Biochemist: The target is a bacterial DUF4325 domain-containing protein, with this sequence: MFGFNKMVIELKKIGTTLISRQTGKEAFLAIQPILQNLKSDEKVEIDFEGVMTFSPSWGAEFLMPLFKKYGQNLILKNTHNGSVQSTLEFLEQIENIKFKK

The starting minibinder is: DPVLEAIIKRVTKIIKKEAKFITKLIVKIVAKGDGKDDGEKVSKIIKVIKNMTKVLMETMIKEANQ

Modelled complex:
């Protein structure tokens, strides 16, 4: 039916080349109305399918506030792209965190 | 090919901005740390910058050249 116990955000619908700090912040703000409807037991899935470029500054502005808010309920899917892997490893090292996949 | 050269210059400028962001973040973390493991953190971050530079350059040139 509709997403049972999860909300899926497909990054490719935002763009396939996810760079710049400003557009990362704008993307984070753009999904806030959707997240307002999220129930307390629902998970937020970020789907990286189709993403070709994922830069550290975009990732910092988009993922870090989500991780801070949702913690274990933030799940990253389809993260095998080399740019995505490299940026995620960077963020995990710098912020001393581990994203759930 | 002056069109391709212009694309490469734009992409290089964007990658330099990302590297500056990463470098500023590294400096802040090193300044707040106790100095322990700083060399290991810097080494890992250099690897990230090198890999990011390669991937961003290749991907963005490919997309812009279509």
């Amino acid at each position: 039916m509709f997403g049972f116990n999860k909300m899926v955000i497909e990054l490719k619908k935002i763009g396939t080349t996810l760079i710049s700090r400003q557009t990362g912040k704008e993307a984070f703000l753009a999904i806030q109305p959707i997240l307002q409807n999220l129930k307390s037991d629902e998970k937020v899935e970020i789907d990286f399918e189709g993403v070709m470029t994922f830069s550290p500054s975009w990732g910092a502005e988009f993922l870090m506030p989500l991780f801070k808010k949702y913690g274990q309920n933030l799940i990253l899917k389809n993260t095998h792209n080399g740019s995505v892997q490299s940026t995620l490893e960077f963020l995990e090292q710098i912020e001393n965190i581990k994203f759930k996949k | 090919d002056p069109v391709l050269e212009a694309i490469i210059k734009r992409v290089t400028k964007i990658i330099k901005k990302e590297a500056k962001f990463i470098t500023k973040l590294i400096v802040k973390i090193v300044a707040k740390g106790d100095g322990k493991d700083d060399g290991e953190k810097v080494s890992k971050i250099i690897k990230v910058i090198k890999n990011m530079t390669k991937v961003l350059m290749e991907t963005m040139i490919k997309e812009a050249n279509q």

Structural biologist: All the structures and binding effects here are computed, and confirming them would take experiments.

Biochemist: What does E18G do in the binder's first helix?

Structural biologist: It is predicted to weaken binding greatly, so the start remains our reference. E18 hydrogen-bonds to target S55 and S57, including the S57 backbone. Glycine has no side chain to accept those bonds and may also loosen the helix. The mutant cannot be placed reliably on the target.

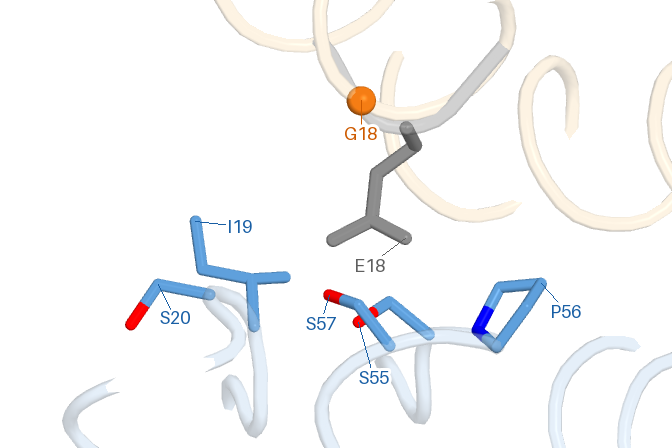
E18G overlaid on the reference pose near target S55 and S57, with the old side chain gray, the new residue orange and target residues blue. Here and below, any dashes link polar atoms that lie close in one sampled model; the text goes by what most predictions agree on, which may be fewer bonds.

Biochemist: And E18L?

Structural biologist: Predicted binding again diminishes sharply, and we keep E18. This mutant's placement is also uncertain. Leucine suits a helix and has bulk, so I infer that the target serines need a polar partner.

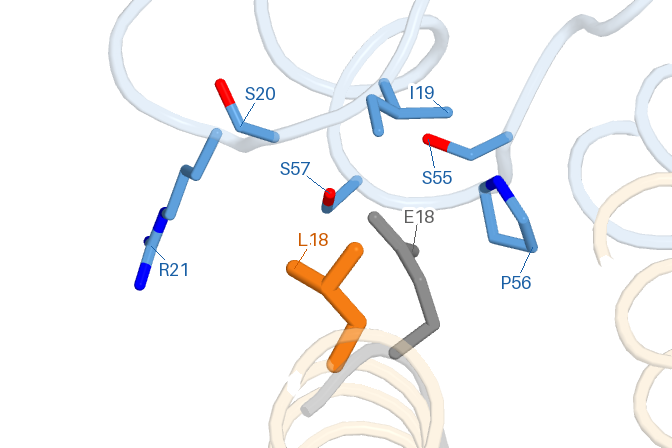
E18L overlaid on the reference pose, beside target S55, P56 and S57.

Biochemist: What about I29K, further along that helix?

Structural biologist: That change is predicted to boost binding, and the mutant becomes the reference. I29 rests against target I94. Lysine keeps that contact and adds a salt bridge to target E95, plausibly because its hydrocarbon stem and charged tip suit these adjacent residues. Binder L56 and T59 meanwhile lose their contacts with target T53 and M52.

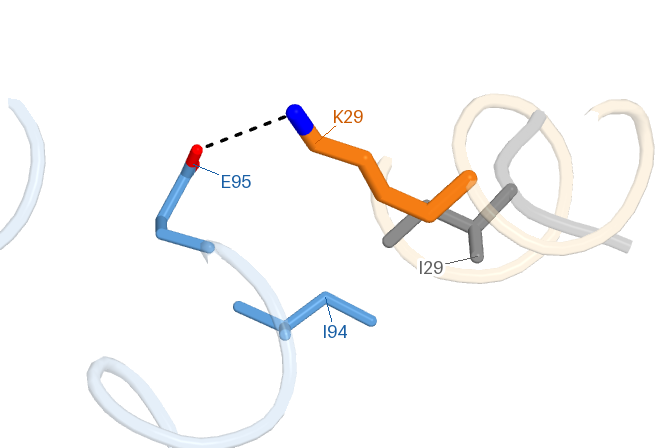
I29K beside target I94 and E95.

Biochemist: How does K47R/N51H fare in the second helix?

Structural biologist: The pair is predicted to weaken binding and is dropped. K47 grazes target S86, whereas arginine finds no steady partner. Histidine keeps N51's hydrogen bond to target S86, but trades contact with S83 for contact with G82 and a hydrogen bond to its backbone. These contacts don't clearly explain the loss, and either change could be responsible.

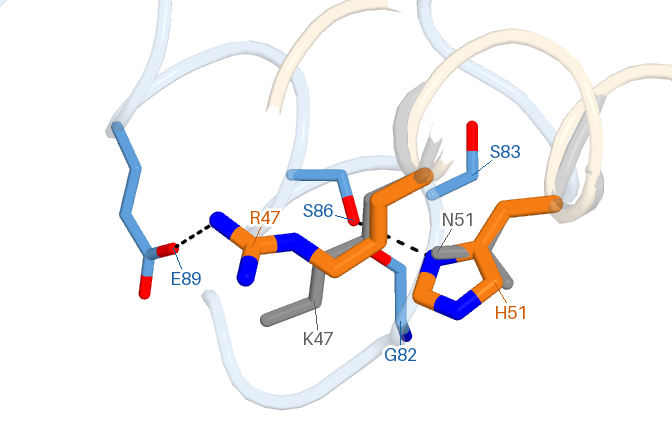
K47R/N51H with target G82, S83, S86 and E89.

Biochemist: What happens with V3E?

Structural biologist: It is predicted to diminish binding, so valine stays. Neither residue makes steady contact with the target from this spot early in the first helix. Binder K41 gains a contact with target I94, but that doesn't account for the result.

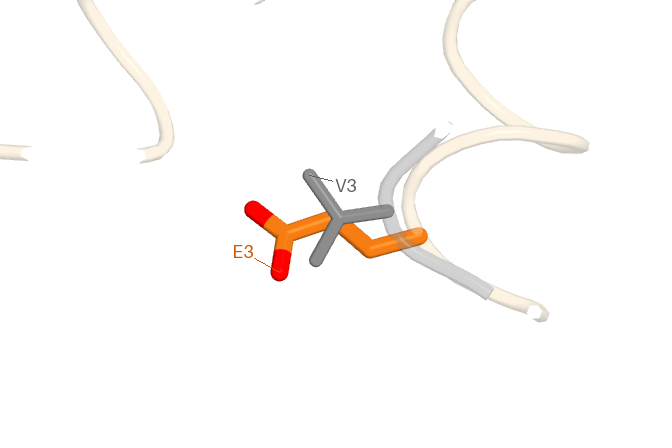
V3E, with no target residue close enough to be drawn.

Biochemist: And F21W/V55L, one change in each helix?

Structural biologist: Together they are predicted to weaken binding, and the reference stands. F21 lies against target R21, P56, S57 and A60, and tryptophan loses R21. Leucine at 55 meets target G82 and S83, where valine meets M52 and T53. Binder E18 and L56 gain contacts with target P56 and T53, respectively, but E18 loses its hydrogen bond to S55. The larger side chains may shift the fit, though I can't separate their effects.

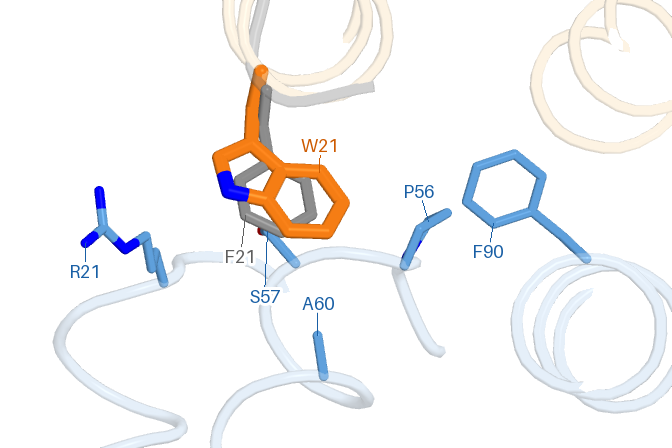
F21W among target R21, P56, S57, A60 and F90.

Biochemist: What comes of F21L/K41R?

Structural biologist: Binding is predicted to weaken greatly, so neither is kept. Of the ring's target partners, leucine retains only S57. In the second helix, arginine at 41 just brushes target Q93, as lysine does. The lost ring contacts may matter, but the pair doesn't isolate them.

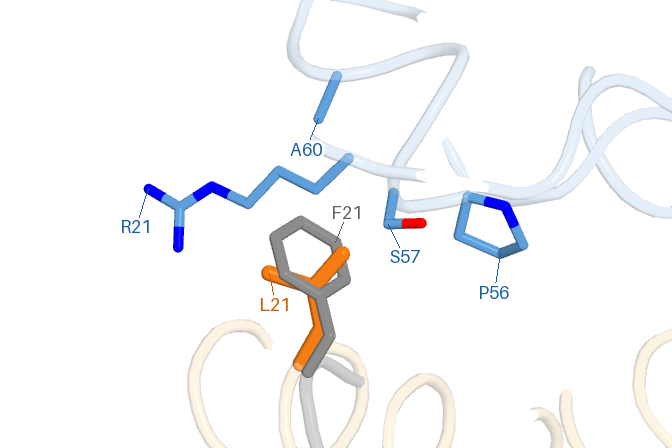
F21L near target R21, P56, S57 and A60.

Biochemist: How about F21A/M52V?

Structural biologist: This too is predicted to diminish binding greatly and is set aside. Alanine gives up the ring's contacts and scarcely reaches target S57. Binder residue 52 moves from target S55 to P56 and S86. Binder E18 and V55 pick up target P56 and S86, while binder K44 loses target Q93. Both side chains shrink, which might leave the interface poorly filled.

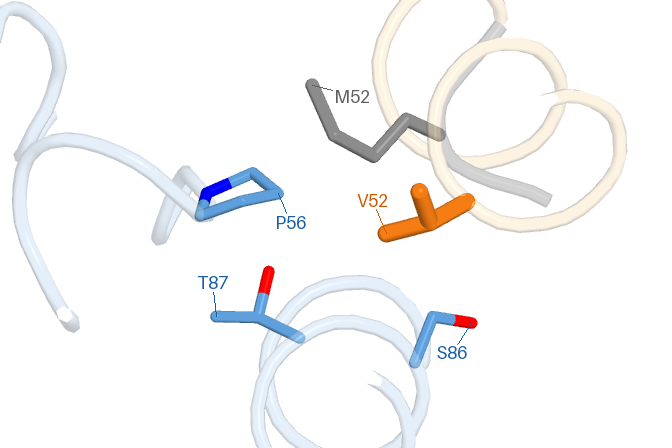
M52V near target P56, S86 and T87, with the old binder overlaid on the new pose.

Biochemist: What does K41T do?

Structural biologist: It is predicted to strengthen binding greatly, giving a new reference that also carries I29K. Lysine only skims target Q93, whereas threonine hydrogen-bonds to it. A short side chain with a hydroxyl probably meets that amide more readily than a long, flexible one. Binder L56 also settles against target T17 and I19, so some of the benefit may arise there.

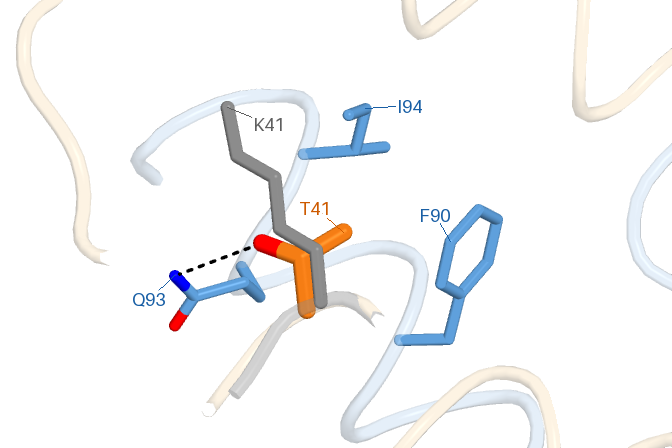
K41T beside target F90, Q93 and I94.

Biochemist: And F21T/I45G?

Structural biologist: The pair is predicted to boost binding, and both changes enter the reference. Threonine replaces the ring's broad contacts with a hydrogen bond to target S57. I45 presses against target F90, which glycine hardly reaches, and binder I26 now meets that ring. Binder T41 fits more closely against target Q93, binder E18 gains target P56 while losing its bond to S55, and binder K24 no longer sits near the like charge of target R21.

Threonine's hydroxyl offers something tryptophan, leucine and alanine lack, and glycine may make room for F90. But every change at 21 comes with a partner, so neither earns the credit alone.

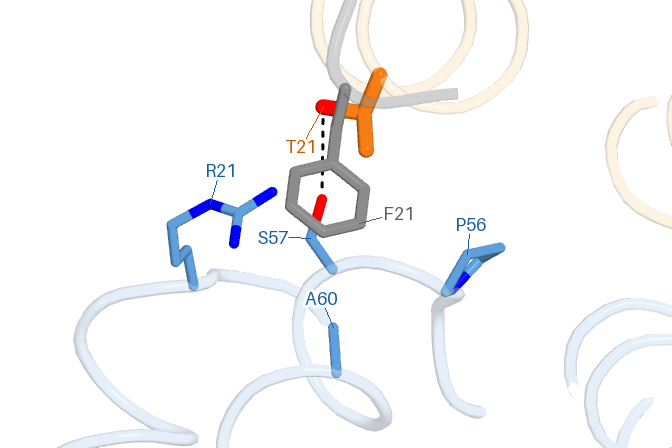
F21T with target R21, P56, S57 and A60.

Biochemist: What does N51H do by itself?

Structural biologist: Predicted binding is about the same, and N51 stays. Histidine loses the hydrogen bond to target S86 but lies against G82, S83 and S86, perhaps an even trade. That casts some suspicion on K47R in the earlier pair, although the reference has changed since.

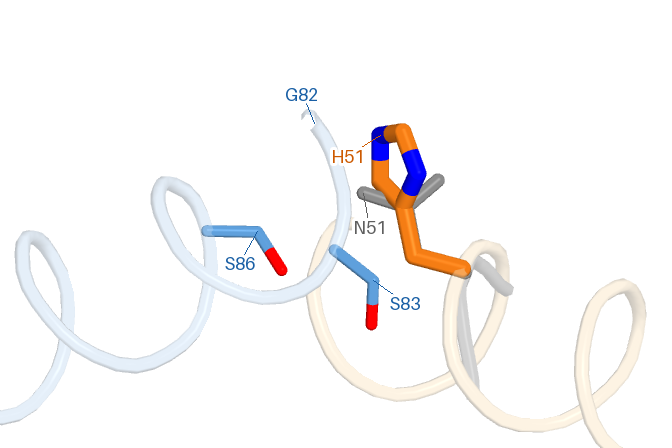
N51H beside target G82, S83 and S86.

Biochemist: What about E18S?

Structural biologist: It leaves predicted binding essentially unchanged, and we retain E18. Glutamate contacts target S55, P56 and S57 and hydrogen-bonds to S57, while serine merely grazes S55. The contrast with glycine and leucine could mean that binder T21 now covers the need for a bond to S57, or that a polar residue is easier to accommodate here.

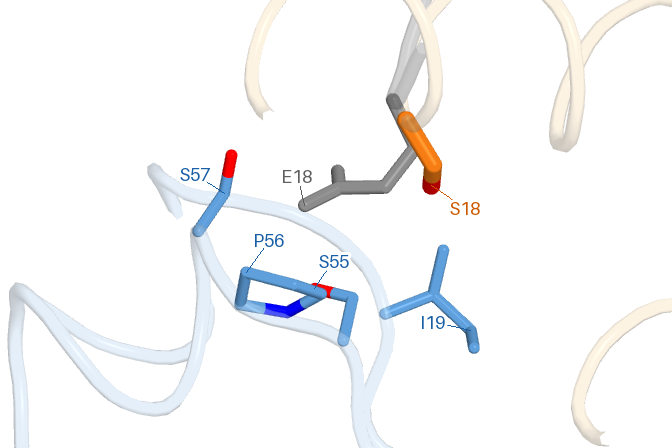
E18S near target S55, P56 and S57.

Biochemist: And K47Q?

Structural biologist: There is little predicted effect on binding, so the reference holds. Lysine's contact with target S86 fades with glutamine. Binder K44 exchanges its hydrogen bond to target Q93 for a salt bridge with E89, and these shifts may balance out.

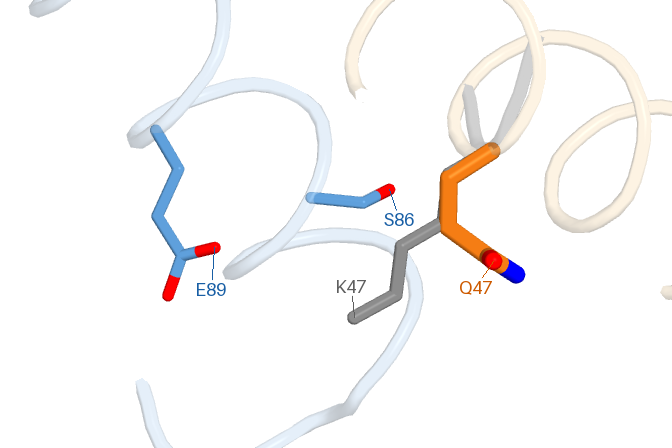
K47Q with target S86 and E89.

Biochemist: How does I26V/E40L compare?

Structural biologist: Binding is predicted to hold steady, and neither change is carried forward. Residue 26 still meets target F90, and residue 40 still meets target Q93, which suggests some tolerance at both positions. Binder K44 again gains a salt bridge to target E89, giving up its close packing there and its bond to Q93.

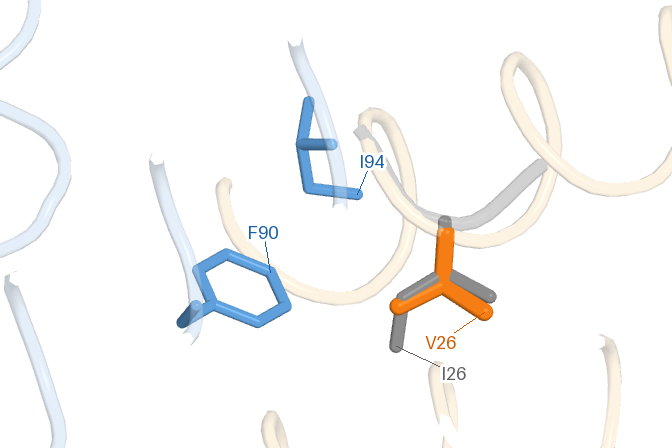
I26V beside target F90 and I94.

Biochemist: What happens with G45L?

Structural biologist: It is predicted to diminish binding, so glycine stays. Leucine makes fuller contact with target F90, but binder L25 loses that ring, T21 loses its bond to target S57, and T41 sits less snugly against target Q93. Binder E18 does regain its bond to target S55. Bulk here seems to disturb the wider fit, even though leucine usually favors a helix more than glycine does.

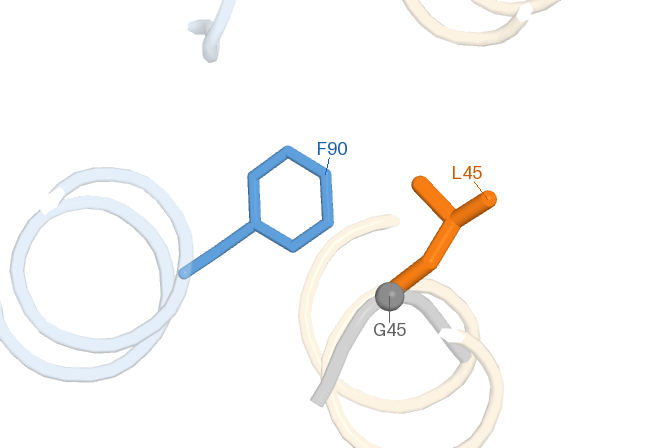
G45L beside target F90.

Biochemist: And E18Q?

Structural biologist: The predicted effect on binding is neutral, and E18 remains. Glutamine loses contact with target P56 but keeps S55 and the hydrogen bonds to S57, backbone included. Along with E18S, this suggests that the negative charge is dispensable in this reference.

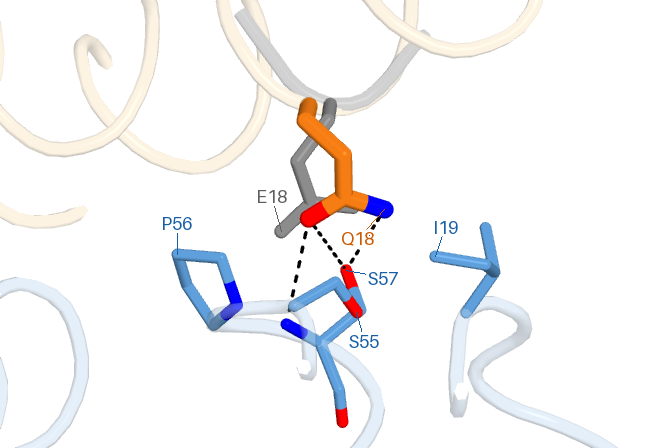
E18Q near target S55, P56 and S57.

Biochemist: Which design comes out best overall?

Structural biologist: The one carrying F21T/I29K/K41T/I45G, a combination predicted to strengthen binding greatly over the start: DPVLEAIIKRVTKIIKKEAKTITKLIVKKVAKGDGKDDGETVSKGIKVIKNMTKVLMETMIKEANQ

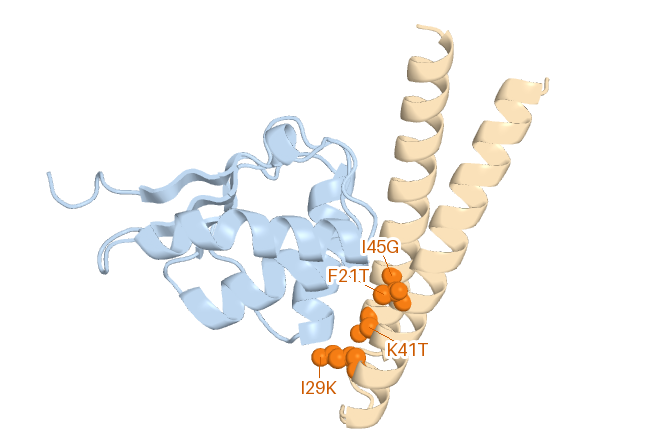
The whole final complex, with the target pale blue, the binder pale orange and the side chains that differ from the start as orange spheres.

Biochemist: So what does this target want from a binder?

Structural biologist: The predictions favor polar partners for target S57, supplied by binder E18 and T21. With T21 and G45 present, glutamine or serine also serves at 18. They favor hydrophobic side chains around target P56, F90 and I94, supplied by binder I22, L25, I26 and V48, with little bulk at 45.

Target Q93 suits hydrogen-bonding partners: the short T41 above all, along with binder K44 and K29. In the final model, K29 rests on target I94 and bonds to the Q93 backbone instead of pairing with E95. Further along, binder N51 bonds to target S86, binder M52 meets target S55, and the nonpolar V55 and L56 cover target loop residues M52, T53, T17 and I19.

The predictions disfavor glycine or leucine at binder position 18, at least in the starting design, as well as leucine at 45 and glutamate at 3. More tentatively, since they come in pairs, they disfavor tryptophan, leucine or alanine at 21 and arginine at 47.